Side-chain substitutions in a minibinder against a bacterial phosphohydrolase

The target was a bacterial phosphohydrolase, possibly one domain of a larger protein, with the sequence: MSDWLNRAMACAAIYHAGQTDKAGQDYIFHLKRVADRLSGDDQAVAWLHDIIEDTCYRMASLQQAFPVHIANAVDAMTKRGGESYATYLNRVKTNDMALRVKLADIADNSDPERLAKLDEKTRQRLKKKYETALEILLQEGE

The starting design was a helical minibinder of 73 residues: MSVDKIVKNKKKAAFSFVELIVEVSGNAYEIFSEVIDVLEEAIKDTDDEEARKKLKKFLKDIVKFFRLFLKER

This is the structural model for those sequences.
């Protein structure tokens, strides 16, 4: 059992409170679905994976609250300002935990039922984005 | 939208999210303990006195909710 899962869920509940996804649903449901695709400490990373990028929670605080392997995975999944999407995804590939969580994240975002709630232009743009992301993430020897 | 309205809306949403993660975890005591710890760390880490005051009030409300939750369950 992951000793970190309940703490990660608590952080997500507090810091993501009131946030919604592109379809207007509470963001916490996205986090739950991503975590449900995973096991062990990967689930804690799933609950935390956007917390630095999308809330005021600081990496220093996360590093104090969680073991280094969880903090490193969340850091790898946090896109930097001015960073290309390809550079970001190549960093994710260097961390096995971050990669597993990112693939689960893409699977949830690519869910046809979720995409169907968006207008056609947005749906096609996101489908292409996620196809490109998978090409990079699954590319050998890049 | 006023700061007070944003703070009130976020607090209501946070209670709803806490209830959800209690259900997901199946361990209300551990979830509420972690939520209290998260809020105490946020209070310690904030530089803004107005934000700290609001977080302290939020912590008190969470503790009250937890006590009522245990008595009603």
């Amino acid at each position: 059992m992951s000793d970190w899962l309940n703490r990660a869920m608590a952080c997500a509940a507090i810091y993501h409170a009131g946030q919604t996804d592109k379809a207007g649903q509470d963001y916490i449901f996205h986090l739950k679905r991503v975590a449900d695709r995973l096991s062990g400490d990967d689930q804690a990373v799933a609950w935390l994976h956007d917390i630095i990028e999308d809330t005021c929670y600081r990496m220093a605080s996360l590093q104090q609250a969680f073991p280094v392997h969880i903090a490193n995975a969340v850091d790898a999944m946090t896109k930097r300002g001015g960073e290309s999407y390809a550079t970001y995804l190549n960093r994710v590939k260097t961390n096995d935990m971050a990669l597993r969580v990112k693939l689960a994240d893409i699977a949830d975002n690519s869910d046809p039922e979720r995409l169907a709630k968006l207008d056609e232009k947005t749906r096609q743009r996101l489908k292409k984005k996620y196809e490109t992301a998978l090409e990079i993430l699954l590319q050998e020897g890049e | 939208m006023s700061v007070d309205k944003i703070v009130k809306n976020k607090k209501k949403a946070a209670f709803s999210f806490v209830e959800l993660i209690v259900e997901v975890s199946g361990n209300a005591y551990e979830i509420f303990s972690e939520v209290i710890d998260v809020l105490e760390e946020a209070i310690k880490d904030t530089d803004d006195e107005e934000a700290r005051k609001k977080l302290k009030k939020f912590l008190k409300d969470i503790v009250k909710f937890f006590r009522l939750f245990l008595k009603e369950r």

The site was a largely helical surface of the target, with nonpolar residues such as M9, A10, A13, I14, Y15, I28, F29 and W47 alongside polar N6, R7, D26 and K32. The binder met it mainly through its first and second helices. All structures here were computed, so every effect on binding is a prediction and not a measurement. Each round was built on, and compared with, the best design so far.

The first round made A42F in the binder's second helix, where alanine only grazed target Y15. The variant outperformed the starting design in silico and became the best design so far. F42 lay against target I14, Y15 and C56, and binder D45 gained a salt bridge to target R58. The ring probably covered nonpolar surface that a methyl group could not reach.

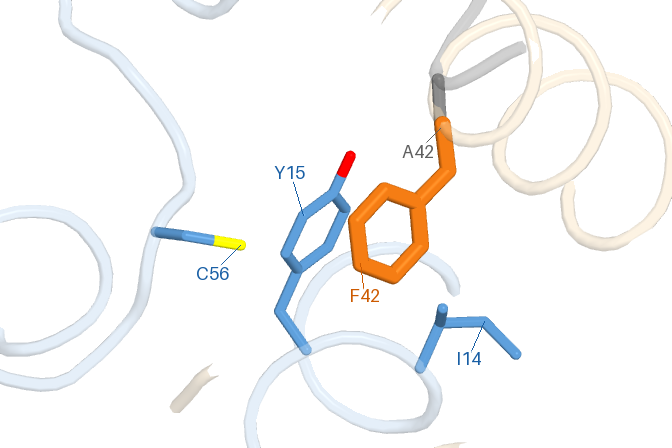
A42F beside target I14, Y15 and C56, with the old side chain in gray, the new one in orange and target residues in blue. The close-ups each come from a single predicted structure, whose polar contacts are dashed; only those that persist from model to model count as bonds in the text.

Round two made I6V in the first helix, where isoleucine brushed target I14. The substitution was predicted to be tolerated, without gain, and was not kept. Valine had no lasting contact with the target, suggesting that the original touch contributed little.

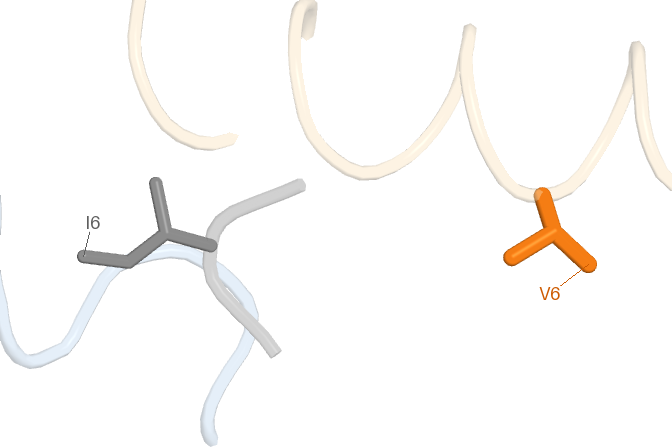
I6V, with the old binder laid onto the new pose and no target residue close enough to be drawn.

Round three combined M1Y+I31L+E34Q. Binder M1 had skimmed target C56, I31 rested on target N6, and E34 lay against target N6 and R7, forming a salt bridge with the arginine. By the model, this variant was far less likely to bind. Y1 met target T55, L31 reached target N6, M9 and A10, and Q34 hydrogen-bonded to R7. The binder moved, and its F17 left target D26 and I28. Giving up the charge at position 34 may have mattered, but the three effects could not be separated.

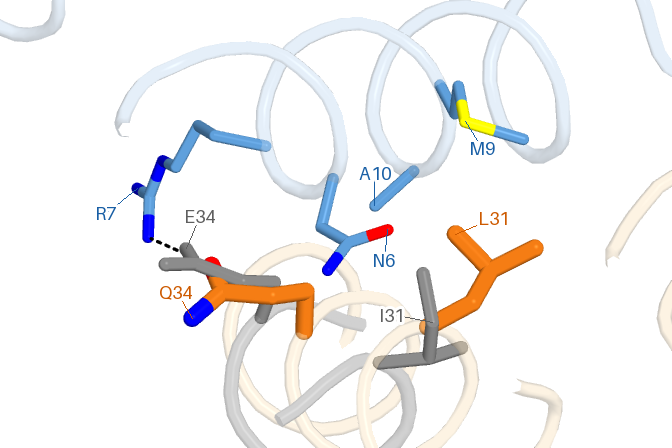
I31L+E34Q with target N6, R7, M9 and A10.

In round four, E30K replaced a second-helix glutamate that lay against target N6 and hydrogen-bonded to it. The variant underperformed severely in silico and could not be placed reliably on the target. Lysine reverses the charge and cannot accept a hydrogen bond, so the link to N6 was a plausible casualty.

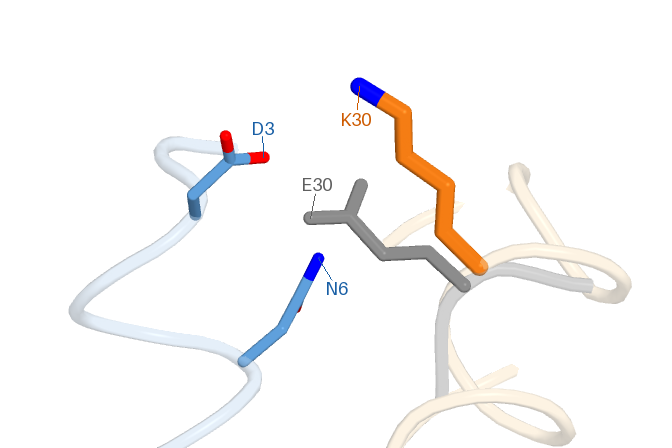
E30K near target D3 and N6.

Round five tested K10L in the first helix. The lysine had hydrogen-bonded to the backbone of target Y15 in the starting design, but had no stable partner in the best design so far. The prediction was strongly damaging. L10 settled against target I14 while the binder repositioned, taking its F17 away from target A17, D26 and I28. In this setting, the new nonpolar contact may have favored a poorer placement of the helix.

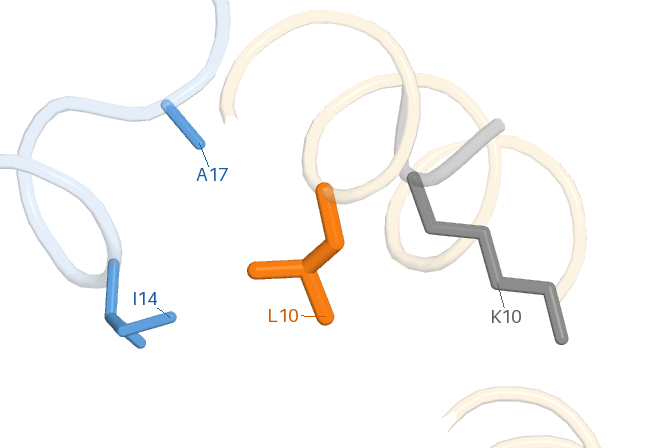
K10L with target I14 and A17.

Round six brought K5Q+F17Y+S25W to the first helix. K5 had no regular partner on the target, F17 sat among target A13, H16, A17, D26 and I28, and S25 hydrogen-bonded to target N6. Binding became much less likely, by the model, and no dependable complex emerged. An added hydroxyl at 17 or a bulky indole at 25 could each have disrupted a close fit, although neither was tested alone.

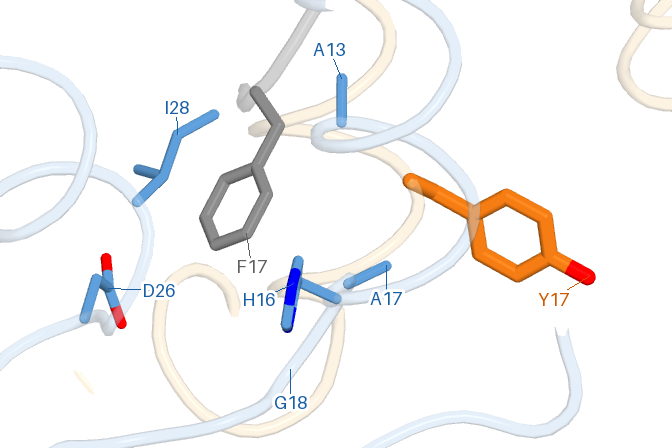
F17Y, laid onto the earlier design's pose, among target A13, H16, A17, G18, D26 and I28.

The substitutions in round seven were A13E+E30D+L39S. Binder A13 lightly touched target A17 and G18, E30 made its hydrogen bond to target N6, and L39 leaned on target I14. Together they were predicted to be highly damaging. E13 found no consistent partner, D30 scarcely reached N6, and S39 scarcely reached I14, in a complex with an altered orientation. Aspartate kept the charge at 30 but lost the hydrogen bond, hinting that length mattered too, though the other substitutions may have shared the blame.

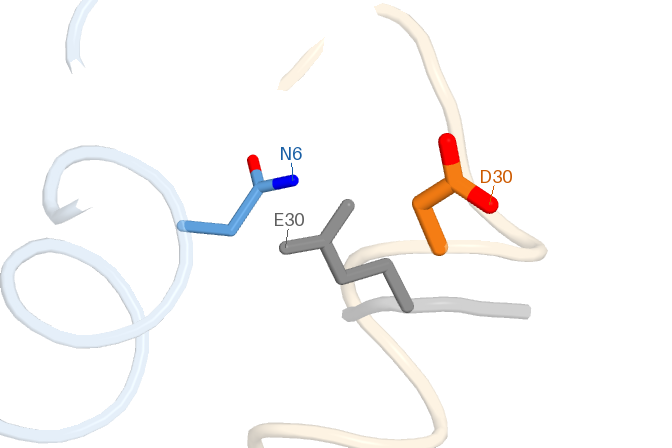
E30D beside target N6.

Round eight made V38I in the second helix, where valine nestled among target A10, C11, I14 and Y15. The variant underperformed by a wide margin in silico. Isoleucine retained A10, C11 and I14 but lost Y15. The hydrogen bond from binder S25 to target N6 and the salt bridge from binder D45 to target R58 also disappeared. The space probably fitted valine closely, so that one extra carbon disturbed contacts some distance away.

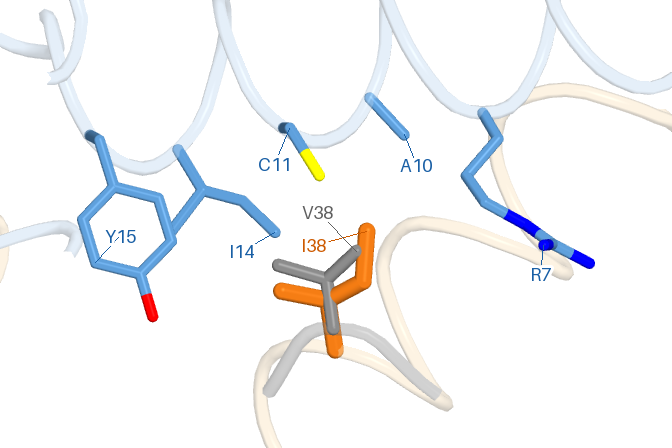
V38I among target R7, A10, C11, I14 and Y15.

In round nine, F58I altered a third-helix residue that had only glancing contact with target I14. The model made this design far less likely to bind. I58 did not engage the target, and the binder was displaced, its F17 losing target A17, D26 and I28. So faint an original contact hardly explains the result; the phenylalanine may instead have supported the arrangement of the binder's own helices.

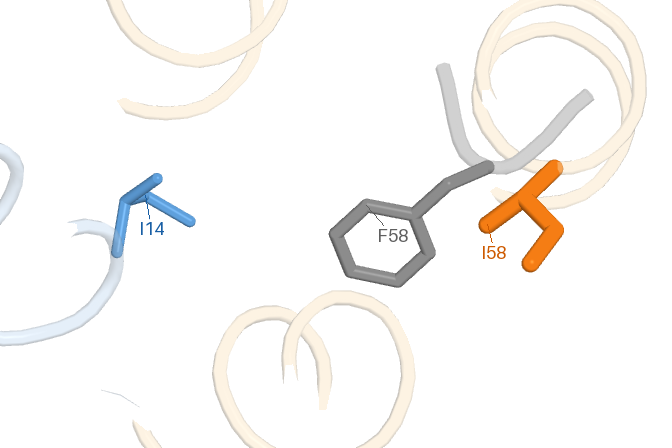
F58I near target I14.

Round ten tested S25E, replacing the serine at the end of the first helix that hydrogen-bonded to target N6. This was predicted to be very damaging, and the model gave no trustworthy placement for the binder. Like tryptophan earlier, glutamate is larger than serine, so the position may have had room only for a small side chain.

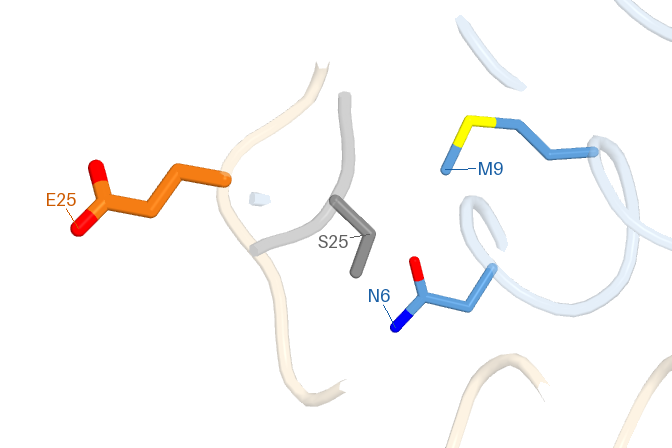
S25E, laid onto the earlier design's pose, near target N6 and M9.

Round eleven made A13G, removing the binder methyl group that grazed target A17 and G18. The variant performed about as well as the best design so far in silico and was not adopted. Glycine made no persistent contact. Binder F17 exchanged target A17, D26 and I28 for I14, while binder V24 gained target I28 and F29. Those gains may have offset the losses, and they showed that rearranging F17 did not always carry a predicted penalty.

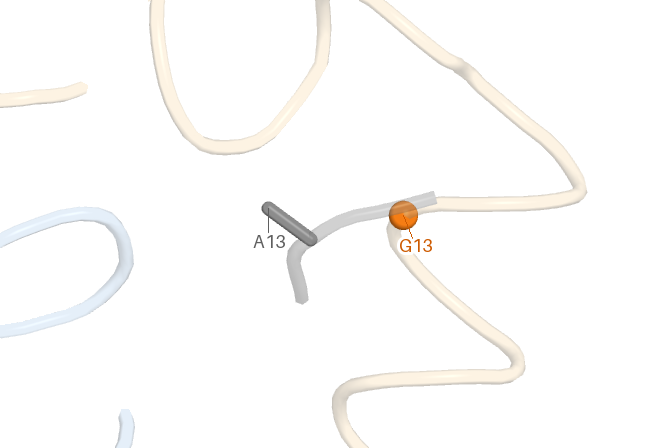
A13G, with the old binder laid onto the new pose and no target residue within drawing range.

Round twelve combined K5E+V24F+F42M. Binder K5 stood clear of the target, V24 touched target M9 and K32, and F42 covered target I14, Y15 and C56. The combination was predicted to be advantageous, and all three substitutions were carried into the new best design so far. F24 kept M9 and K32 and added target F29 and W47. M42 held I14 and Y15 without C56, E5 remained unengaged, and binder L20 lost target I28. A better-filled aromatic patch at position 24 was an attractive explanation, but no variant isolated it.

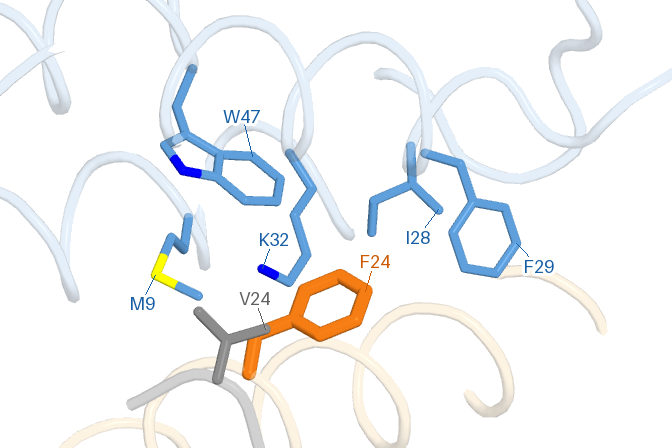
V24F among target M9, I28, F29, K32 and W47.

Round thirteen tested I6V+K10L+F65Y. Binder I6 now rested on target Y15 and K10 on target A17, while F65, in the third helix, had no sustained target contact. By the model, binding was about equally likely, so the best design so far stood. V6 met target C56, L10 met target I14, and Y65 stayed off the interface. Binder N9 gained a hydrogen bond to the backbone of target A17, while M42 lost target I14. Unlike in round five, K10L came without a repositioned binder, suggesting that its effect depended on the surrounding sequence.

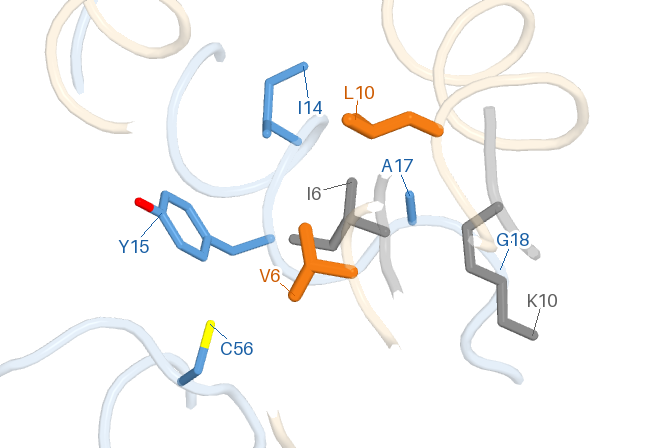
I6V+K10L with target I14, Y15, A17, G18 and C56.

In round fourteen the substitutions were I21L+V35T+M42F. Binder I21 sat against target M9, A10, A13 and W47, V35 against target A10 and I14, and M42 against target I14 and Y15. The variant greatly underperformed in silico. L21 traded A10 for target I28, T35 also lost A10, F42 regained target C56, and binder F17 lost target H16. Since F42 had served in an earlier best design, poorer coverage of A10, with a hydroxyl introduced beside nonpolar surface, seemed the likelier cause, though this remained unproven.

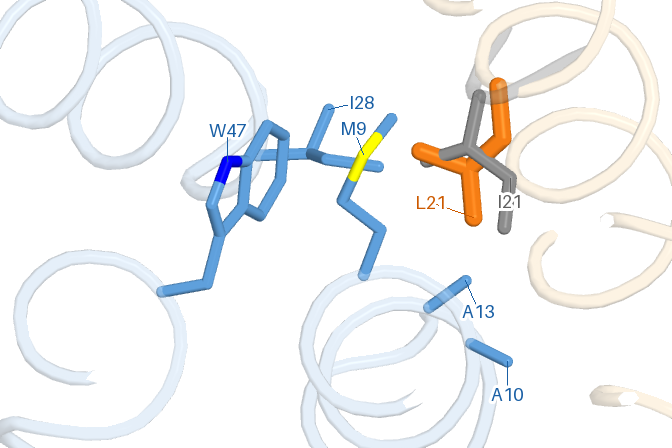
I21L with target M9, A10, A13, I28 and W47.

Round fifteen made I21Y alone, at the same first-helix position facing target M9, A10, A13 and W47. A large loss in the likelihood of binding was predicted. Tyrosine held none of those contacts, and the binder slid, its F17 losing target H16, A17 and D26. The ring was probably too large for a recess suited to the shape of isoleucine.

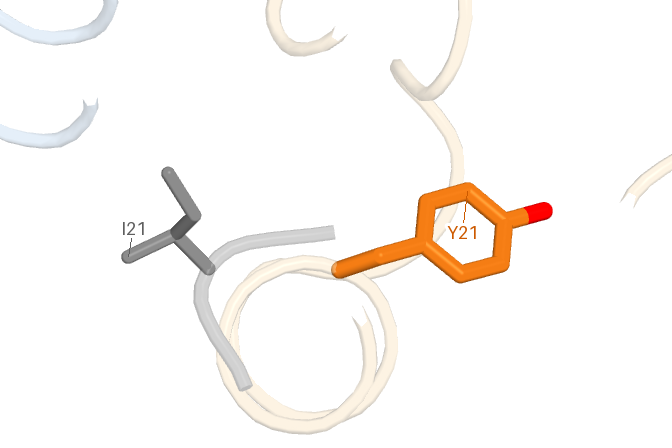
I21Y, with the old binder laid onto the new pose and no target residue near enough to show.

Round sixteen joined K10L+M42F+D45E. Binder K10 lay along target A17, M42 touched target I14 and Y15, and D45 just reached target S61. The set was predicted to be severely damaging. L10 again turned to target I14, F42 kept the methionine's partners, and E45 only brushed Y15 and S61. The binder changed position, and its F17 lost target H16, A17 and D26. The resemblance to round five pointed toward K10L, but its tolerance in round thirteen left the cause uncertain.

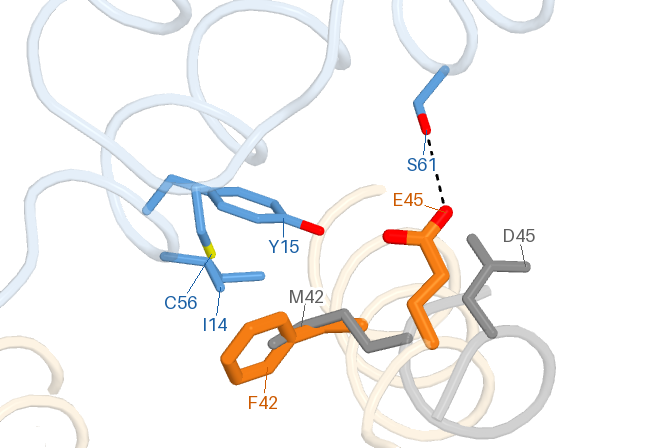
M42F+D45E with target I14, Y15, C56 and S61.

The best design overall came from round twelve and differed from the start by K5E+V24F+A42M. It far outperformed the starting design in silico, and its interface was modelled with confidence. Its sequence was: MSVDEIVKNKKKAAFSFVELIVEFSGNAYEIFSEVIDVLEEMIKDTDDEEARKKLKKFLKDIVKFFRLFLKER

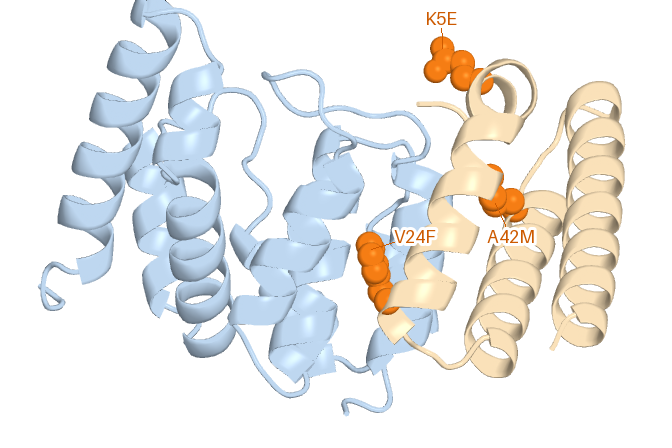
The whole final complex, with the target in pale blue, the binder in pale orange and side chains that differ from the start as orange spheres.

For this target, the predictions favored a closely fitted nonpolar center with polar contacts at one edge. On the binder's first helix, this meant phenylalanine at 17, spanning target A13, H16, A17, D26 and I28, and isoleucine at 21, against target M9, A10, A13 and W47. On the second, V35, V38 and L39 covered the surface around target A10 and I14. Larger nonpolar residues featured in the gains: phenylalanine or methionine at 42, over target I14 and Y15, and, with less certain credit, phenylalanine at 24, beside target F29 and W47. The favored polar edge had a small serine at 25 and a glutamate at 30 hydrogen-bonding to target N6, with binder E34 paired to target R7.

The predictions argued against extra bulk at binder positions 21, 25 and 38, charge reversal at 30, and isoleucine in place of F58. Leucine at 10 was risky, whereas valine at 6 and glycine at 13 were tolerated without benefit. Added size was favored only where there appeared to be room for it without unseating the rest of the interface.